User: How can a nanobody grip a patch of the chemotaxis protein CheW, from Rhizobium meliloti, where greasy side chains lie among acidic and basic ones? Covering the greasy parts risks stripping water from the charges.

The target is: MTNAAKHLTNGGRELIAFRVGDQEFCVNIMAVREIRGWTPATPMPHAPAYVLGVINLRGAVLPIVDFSARLGMKAAEPTVRHVIIVAQVKSRVVGLLVDAVSDILTVSDRDIQPTPDIASDFERSFARGVLAIEGRMICLVELDSVFPSEEREAA

The starting binder is: QLQLVESGGGLVQAGGSLRLSCTASGFDILVGWFRQGPGKEREFVASILRDITKPYYADSVKGRFTISRDNAKNTLYLQMNSLKSEDTAVYYCATGPFRNGRFRGEESYDYWGKGTRVTVSS

The two are predicted to dock like this:
């Protein structure tokens, strides 16, 4: 494998873009186990408000997180049009409820711009950067920064 | 149980065209077409994701086949142009989640139709 091909493989980022309300976000495809259509979740007592519940995914219990609520946006009202992104976050796997998957992108590191200085403190806490592509502004999310530490989540 | 029903197969002359349809009670994120020729293993033909219009094709059909979907009718289509004898096969539609960026293998699809036969005569 040539050095150029190696750098494209390591430096080229495949991202999954998704929409929540009017906002567009993306995550590294390496964090995504699968994308599937929404199914109702069984509520969990004492879960954080942004946790919709759990589903049975091939015999495993998968918590479903309202991504919009987790980010302090308007809570979702799930429908059959909603999408669950099954993602690895630190040592665990969660389902992220989002409105739709909007794109699968291949970008280079130079396409990723720093989070704007005027972004809210909260946006800076989870944003790894932004992409300005074809008139779209897409926030690259650091999933490990979006959720509380494992100690708090283990409650 | 989700059921997928293919239609539109038949006998066609080489160089001709056919349009296959697949109806379902619902599709998952990933939908696609596979085919199984006489004495061969089932092989990937084309796929598309819900809400994204970028299709994926096997090299053998690229430029000749077009996959599309009509979400309002829960229908998946395969337009097959410039048909060749090697396109003779039973064509299956399938749906499933989009796992690990994979769409070419049968393991990516949880639900399958019974197939529709396409025969291309020379």
């Amino acid at each position: 494998m040539t050095n150029a091909a190696k750098h494209l493989t390591n430096g080229g980022r495949e991202l999954i873009a998704f929409r929540v309300g009017d906002q567009e976000f993306c995550v590294n495809i390496m964090a995504v186990r699968e994308i599937r259509g929404w199914t109702p979740a069984t509520p969990m007592p004492h879960a954080p408000a942004y946790v919709l519940g759990v589903i049975n995914l091939r015999g495993a219990v998968l918590p479903i997180v309202d991504f919009s609520a987790r980010l302090g946006m308007k809570a979702a009202e799930p429908t059959v049009r909603h999408v669950i992104i099954v993602a690895q976050v630190k040592s665990r796997v969660v389902g992220l409820l989002v409105d739709a998957v909007s794109d699968i992108l291949t970008v280079s590191d130079r396409d990723i711009q720093p989070t704007p200085d005027i972004a809210s403190d909260f946006e800076r806490s989870f944003a790894r950067g932004v992409l300005a592509i074809e008139g779209r502004m897409i926030c690259l999310v650091e999933l490990d920064s979006v959720f509380p530490s494992e100690e708090r989540e283990a409650a | 149980q989700l059921q997928l029903v293919e239609s539109g197969g038949g006998l066609v002359q080489a160089g001709g065209s056919l349009r296959l349809s697949c109806t379902a009670s619902g599709f998952d994120i990933l939908v696609g077409w596979f085919r199984q020729g006489p004495g061969k293993e089932r092989e990937f033909v084309a796929s598309i994701l819900r809400d994204i219009t970028k299709p994926y094709y096997a090299d053998s059909v690229k430029g000749r086949f077009t996959i599309s979907r009509d979400n309002a009718k829960n229908t998946l289509y395969l337009q097959m142009n410039s048909l060749k004898s090697e396109d003779t096969a039973v064509y299956y539609c399938a749906t499933g989640p989009f796992r690990n960026g994979r769409f070419r293998g049968e393991e990516s699809y949880d639900y399958w139709g019974k197939g529709t036969r396409v025969t291309v005569s020379s």

Expert: It has to suit both shape and charge across a surface made mostly of strands. Every effect here rests on a structure prediction model's rating of the interface, so structures and outcomes alike are computed, not measured. Numbering runs sequentially along each chain, with no antibody scheme, and each step starts from the best design so far.

User: In the binder's first loop, Asp28 hydrogen-bonds to the backbone of target Gly37. In its second, Ile52 rests against target Ser102 and Asp103. What are D28Q and I52F likely to do to binding?

Expert: Probably diminish it, though the prediction is uncertain. Gln28 has no steady partner and Phe52 only grazes target Ser102. Binder Thr53 picks up contacts nearby, apparently too little to compensate.

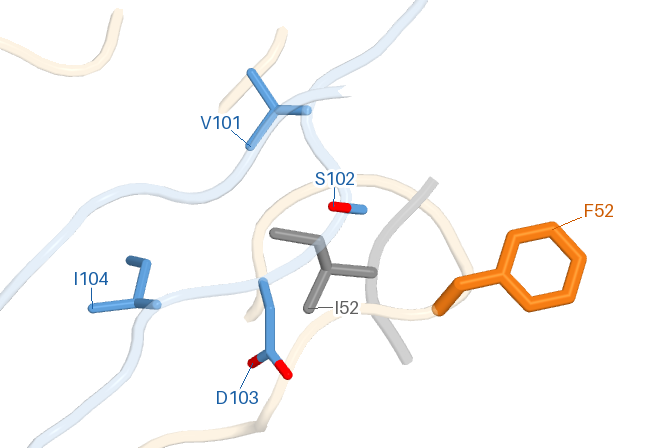
I52F is shown with the old side chain gray, the new one orange, and target Val101 to Ile104 blue. Here and below, any dashes link polar atoms that lie close in one sampled model; some don't hold up in repeat predictions, and the text doesn't count them.

User: Binder Leu49 grazes target Ile104, Arg50 bonds to the backbone of target Arg81, and Asn100, in the third loop, pairs backbones with target Arg33. Can L49F, R50D and N100L be regarded as beneficial for engaging the target?

Expert: No, they are predicted to be highly detrimental. The binder has no reliable placement, so contacts cannot show which substitution is responsible.

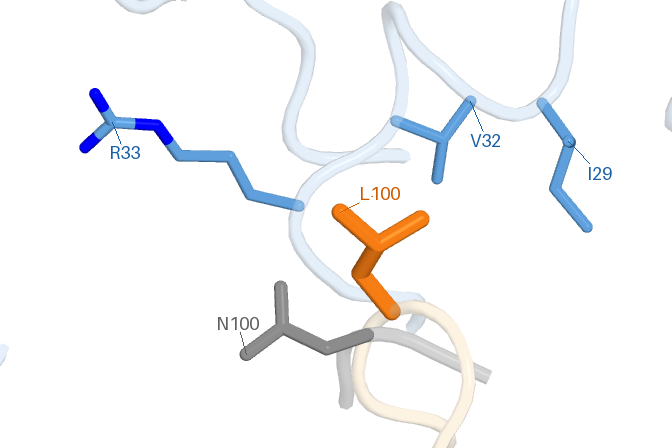
N100L is shown near target Ile29, Val32 and Arg33.

User: Binder Ile29 nestles against target Ile35, Arg36 and Val83. Does I29Q, with I52S and N100Q, weaken the interaction?

Expert: No, the modelled interaction is essentially unaffected, and the start is retained. Gln29 keeps the same neighbors and Gln100 keeps the backbone bond. Ser52 makes little contact, but a new salt bridge from binder Lys54 to target Asp103 may compensate.

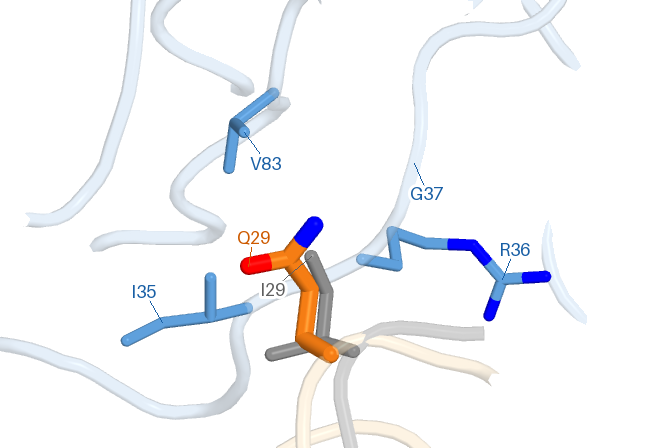
I29Q is shown with target Ile35, Arg36 and Val83.

User: What are I29Q and N100Q likely to do when binder Ile52 stays?

Expert: Likely diminish binding. Gln29 loses target Val83, and Ile52 comes away from target Ser102 and Asp103. Only I52S separates this variant from the previous one, so serine seems to help in this background, perhaps by letting the loop settle differently.

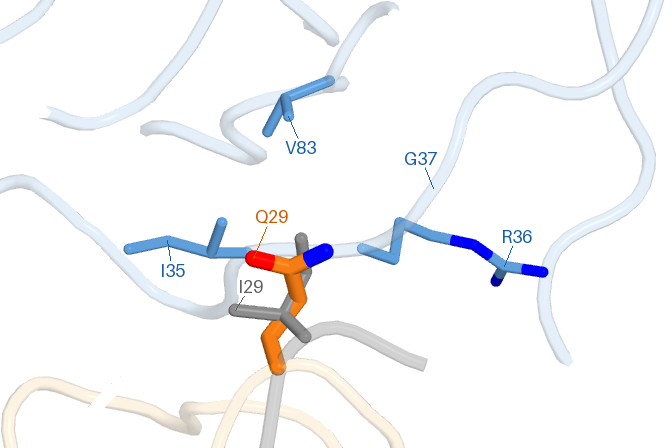
I29Q appears beside target Ile35, Arg36, Gly37 and Val83.

User: Binder Asp51 forms a salt bridge with target Arg81, while binder Gly105 has no steady contact. Can I29F, D51Y and G105P be regarded as beneficial?

Expert: No, they are computed to be strongly detrimental, leaving no trustworthy arrangement of the complex. Removing the bridging charge could contribute, as could added bulk or a stiffer loop.

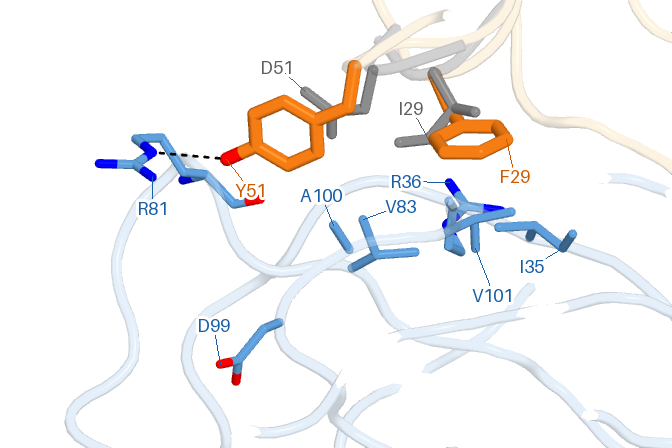
I29F and D51Y are shown with target Ile35, Arg36, Arg81 and Val83.

User: Do R50W and N100G, at the binder positions that bond to the backbone of target Arg81 and Arg33, weaken the interaction?

Expert: Yes, they weaken the predicted interaction, and no dependable pose emerges. Tryptophan may fit poorly, or glycine may loosen the third loop.

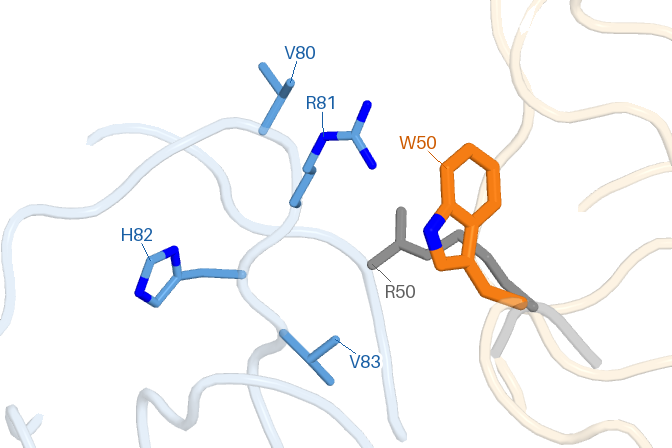
R50W is shown beside target Val80 to Val83.

User: What are I29Y and I52R likely to do, given that both binder isoleucines lie against the target's strands?

Expert: Likely diminish binding. Tyr29 keeps the old neighbors and adds target Val101, but Arg52 merely brushes target Ser102. Lost packing at 52 cannot be the whole explanation, since the serine variant tolerates it.

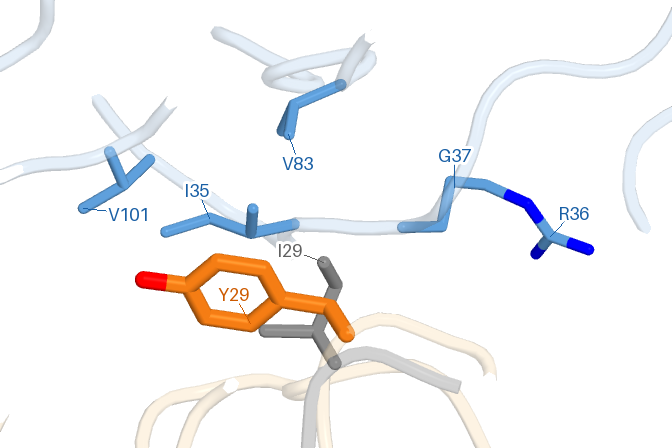
I29Y is shown with target Ile35, Arg36, Val83 and Val101.

User: Binder Arg99 makes a salt bridge with target Glu34 but sits near the positive target residues Arg36 and Arg58. Can R99Y with I29F be regarded as beneficial?

Expert: No, the pair is predicted to be inconsequential and is not kept. Tyr99 lies against target Glu34 and hydrogen-bonds to Arg58, while binder Phe29 trades target Val83 for Val101. Relief from repulsion may balance the lost bridge.

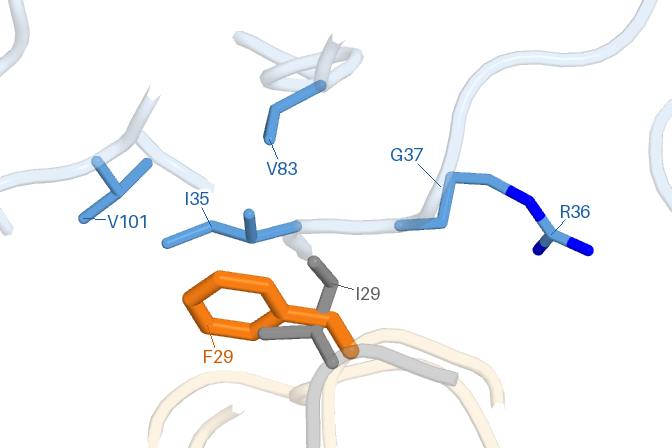
I29F is shown among target Ile35, Arg36, Val83 and Val101.

User: Does combining I29F, N100G and G105P weaken the interaction?

Expert: Probably, according to the prediction. Phe29 keeps the isoleucine's contacts and adds target Val101, but binder Gly100 and Pro105 hold nothing steadily. The lost backbone bond to target Arg33 is a plausible cost.

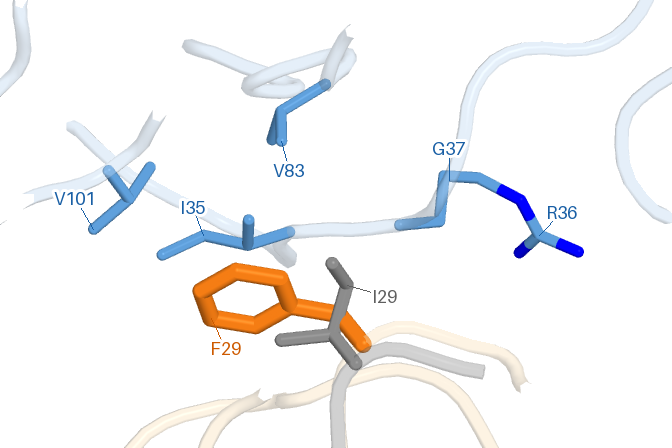
I29F appears with target Ile35 to Gly37, Val83 and Val101.

User: Binder Pro97 leans on target Arg36, and binder Arg50 sits near the like charge of target Arg81. What are R50Q and P97E likely to do?

Expert: Likely diminish binding. Gln50 bonds to the backbone of target Arg81 and Val101. Binder Glu97 forms a salt bridge with target Arg36 but also approaches the target's negative Glu34. That repulsion, plus packing lost by binder Ile29 and Ile52, may outweigh the gains.

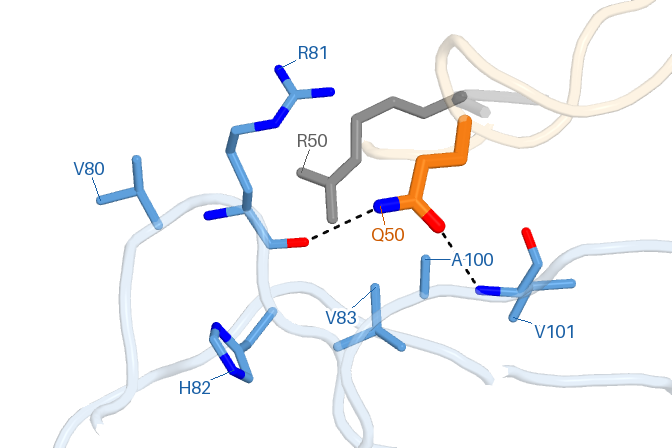
R50Q is shown with target Arg81, Ala100 and Val101.

User: Can D51Y, P97G and N100G, at positions touching target Arg81, Arg36 and Arg33, be regarded as beneficial?

Expert: No, they are expected to be severely detrimental, and the binder finds no convincing position. Removing a salt bridge while making the third loop more flexible may disturb too many supports at once.

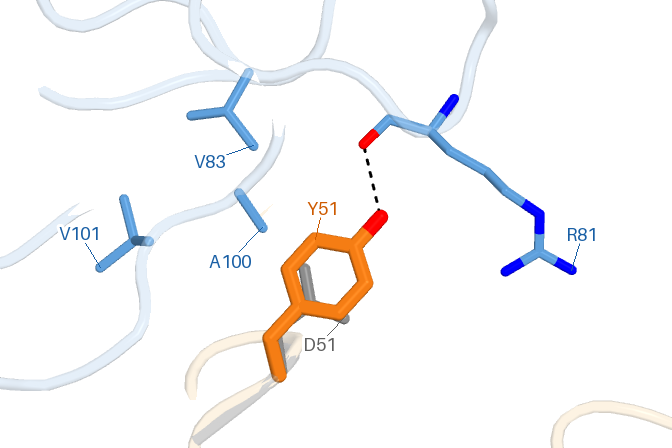
D51Y is shown near target Arg81, Val83 and Val101.

User: Binder Leu49 only skims target Ile104, and binder Asn100 holds target Arg33 through its backbone. Do L49F and N100Y weaken the interaction?

Expert: No, the predicted interaction tightens greatly, making this the best design so far. Phe49 packs against target Ile104. Binder Tyr100 gives up the backbone bond, but hydrogen-bonds to target Glu14 and lies against it and the target's helical Ile29. Both rings plausibly cover surface that the smaller residues miss. Neither earns sole credit, and L49F also occurs in the much poorer variant with R50D and N100L.

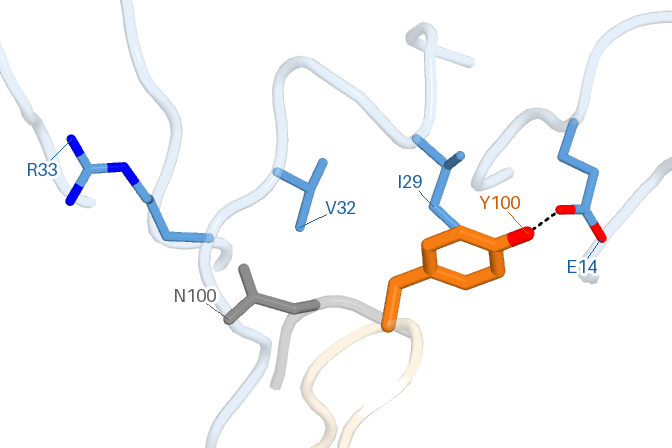
N100Y is shown with target Glu14, Ile29, Val32 and Arg33.

User: In this design, binder Ile52 touches target Val101 to Asp103. Binder Phe98 touches target Ile29 and Ile35, pairing backbones with the latter. What are I52T and F98D likely to do?

Expert: Likely diminish binding sharply, with no credible pose remaining. Placing a carboxylate against greasy isoleucines should be costly, though the smaller, more polar threonine may contribute.

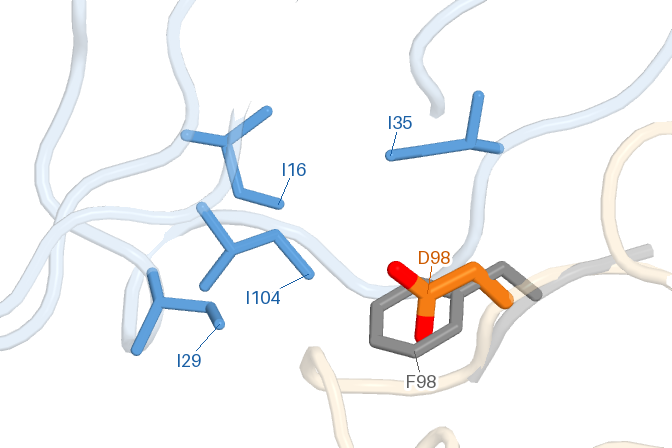
F98D is shown among target Ile16, Ile29, Ile35 and Ile104.

User: Binder Pro55 and Gly105 lack steady contacts, and Pro97 still meets target Arg36. Can P55T, P97R and G105S be regarded as beneficial?

Expert: Yes, they are predicted to be beneficial, and all three carry forward. Arg97 takes over the salt bridge to target Glu34, despite lying near target Arg58. Binder Arg99 no longer sits close to target Arg36 and Arg58. This charge arrangement may explain the gain, although binder Thr55 and Ser105, still without steady partners, could affect loop shape.

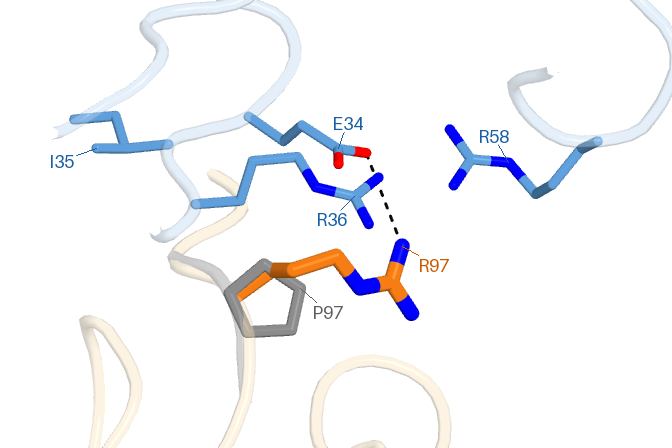
P97R is shown with target Glu34, Arg36 and Arg58.

User: Neither Thr53 nor Phe103 of the binder now touches the target steadily. Do T53D and F103Y weaken the interaction?

Expert: No, the modelled interaction tightens slightly, and both join the best design so far. Neither new residue makes a steady contact, so the contacts do not explain the gain.

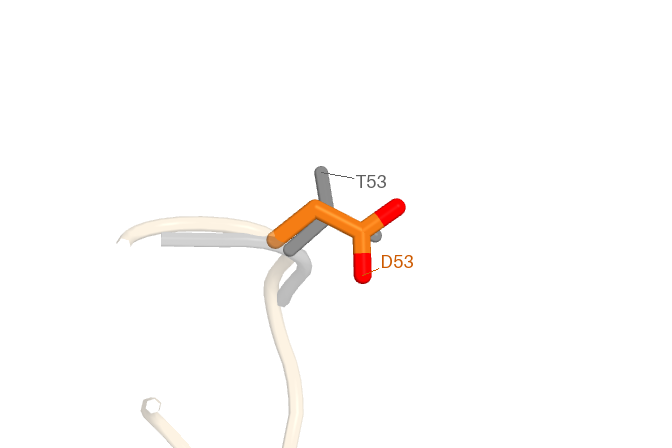
T53D is shown with no target residue close enough to draw.

User: Binder Arg50 still bonds to the backbone of target Arg81, while binder Asp51 now only grazes target Val83 and Val101. What are R50Y and D51W likely to do?

Expert: Likely diminish binding greatly, and the complex has no reliable geometry. Asp51 has no salt bridge to lose here, so two large rings may instead crowd or reshape the loop.

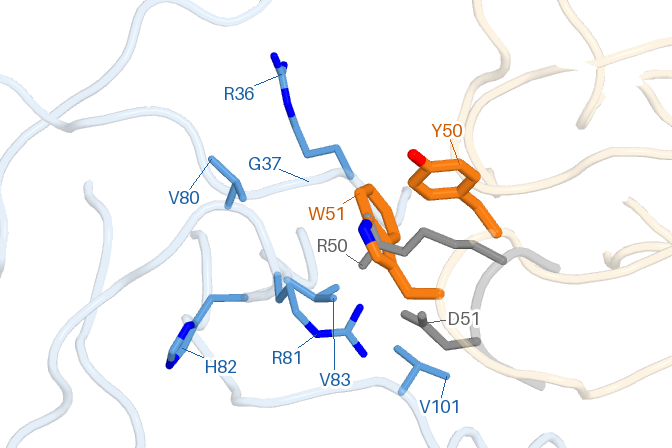
R50Y and D51W are shown near target Arg36, Arg81, Val83 and Val101.

User: Binder Phe98 rests on target Ile29 and Ile35. Binder Tyr100 bonds to target Glu14 and covers target Ile29 and Met30. Can F98W and Y100F be regarded as beneficial?

Expert: No, they are computed to be inconsequential and are not carried forward. Trp98 keeps its backbone bond and also reaches target Ile16, Val32 and Glu34. Binder Phe100 loses the bond to target Glu14, but stays on the helix and pairs backbones with target Arg33. Gains and losses may cancel.

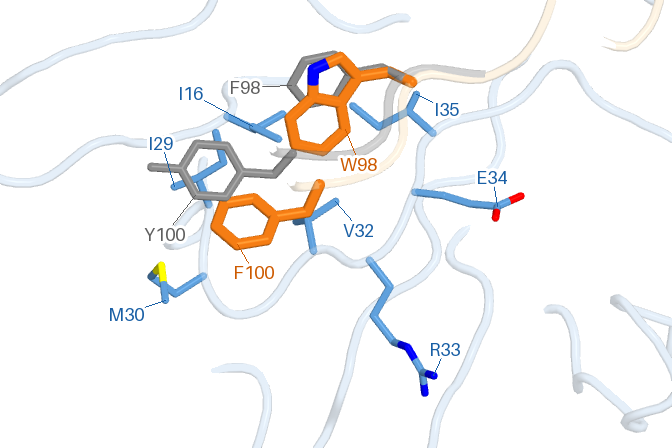
F98W and Y100F are shown with target Ile16, Ile29, Met30, Arg33 and Ile35.

User: Binder Asp28 still bonds to target Gly37, and binder Arg99 lies against target Glu34. Do D28Q and R99D weaken the interaction?

Expert: Yes, they weaken it in the prediction. Gln28 only brushes target Gly37, and Asp99 puts a negative charge beside target Glu34. Binder Phe98 and Tyr100 also lose some contact with the helix. Both the missing bond and the repulsion could matter.

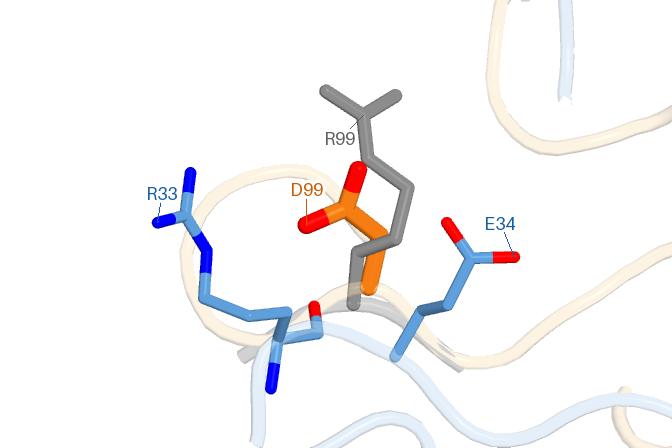
R99D is shown beside target Arg33 and Glu34.

User: Binder Ile29 meets target Ile35 to Gly37 and Val83, binder Asp51 makes only light contact, and Arg97 bridges to target Glu34. What are I29F, D51Y and R97G likely to do?

Expert: Likely diminish binding. Phe29 reaches target Val101 and Tyr51 leans on target Arg81, but Gly97 scarcely touches the target, and binder Arg50 loses its hydrogen bond. A new salt bridge from binder Asp28 to target Arg36 apparently cannot make up for these losses.

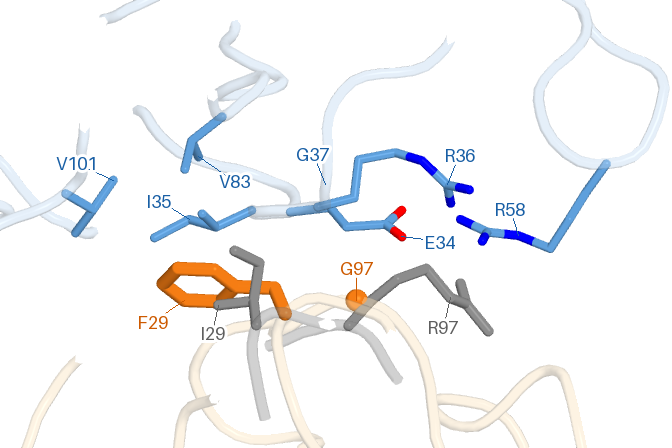
I29F and R97G are shown with target Glu34, Arg36, Arg58 and Val83.

User: Which design comes out best overall?

Expert: The one carrying L49F, T53D, P55T, P97R, N100Y, F103Y and G105S. Its predicted binding is far better than the start's, and its interface is modelled with confidence.

Its sequence is: QLQLVESGGGLVQAGGSLRLSCTASGFDILVGWFRQGPGKEREFVASIFRDIDKTYYADSVKGRFTISRDNAKNTLYLQMNSLKSEDTAVYYCATGRFRYGRYRSEESYDYWGKGTRVTVSS

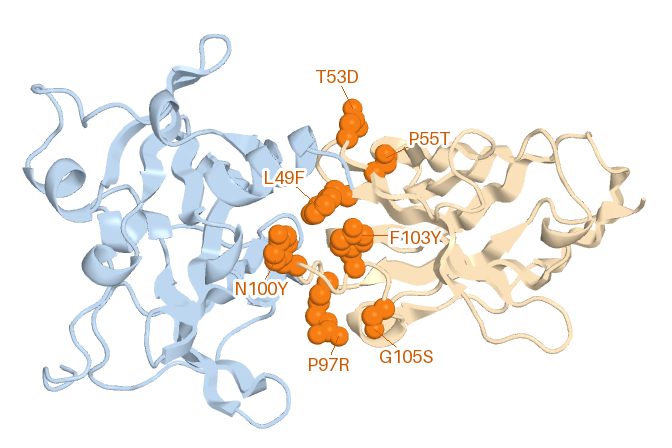
The final complex is shown with the target pale blue, the binder pale orange, and side chains that differ from the start as orange spheres.

User: What does this target want from a binder?

Expert: The predictions favor aromatic side chains over its greasy patches: binder Phe49 on target Ile104, binder Phe98 on target Ile29 and Ile35, and binder Tyr100 on the target's helix, within reach of its Glu14. Tryptophan at 98 with phenylalanine at 100 does about as well. Binder Ile29 and Ile52 supply further packing, and no variant replacing either improves on the best design so far.

Around that packing, they favor hydrogen bonds to the target's backbone from binder Asp28, Arg50 and the main chain of Phe98, plus an arginine at binder position 97 facing target Glu34.

They disfavor variants with acidic residues at binder positions 97 to 99, large rings at 50 or 51, glutamine at 28, or glycine at 97 or 100. Because the substitutions come in groups, these are patterns across variants, and the share of each residue remains an inference.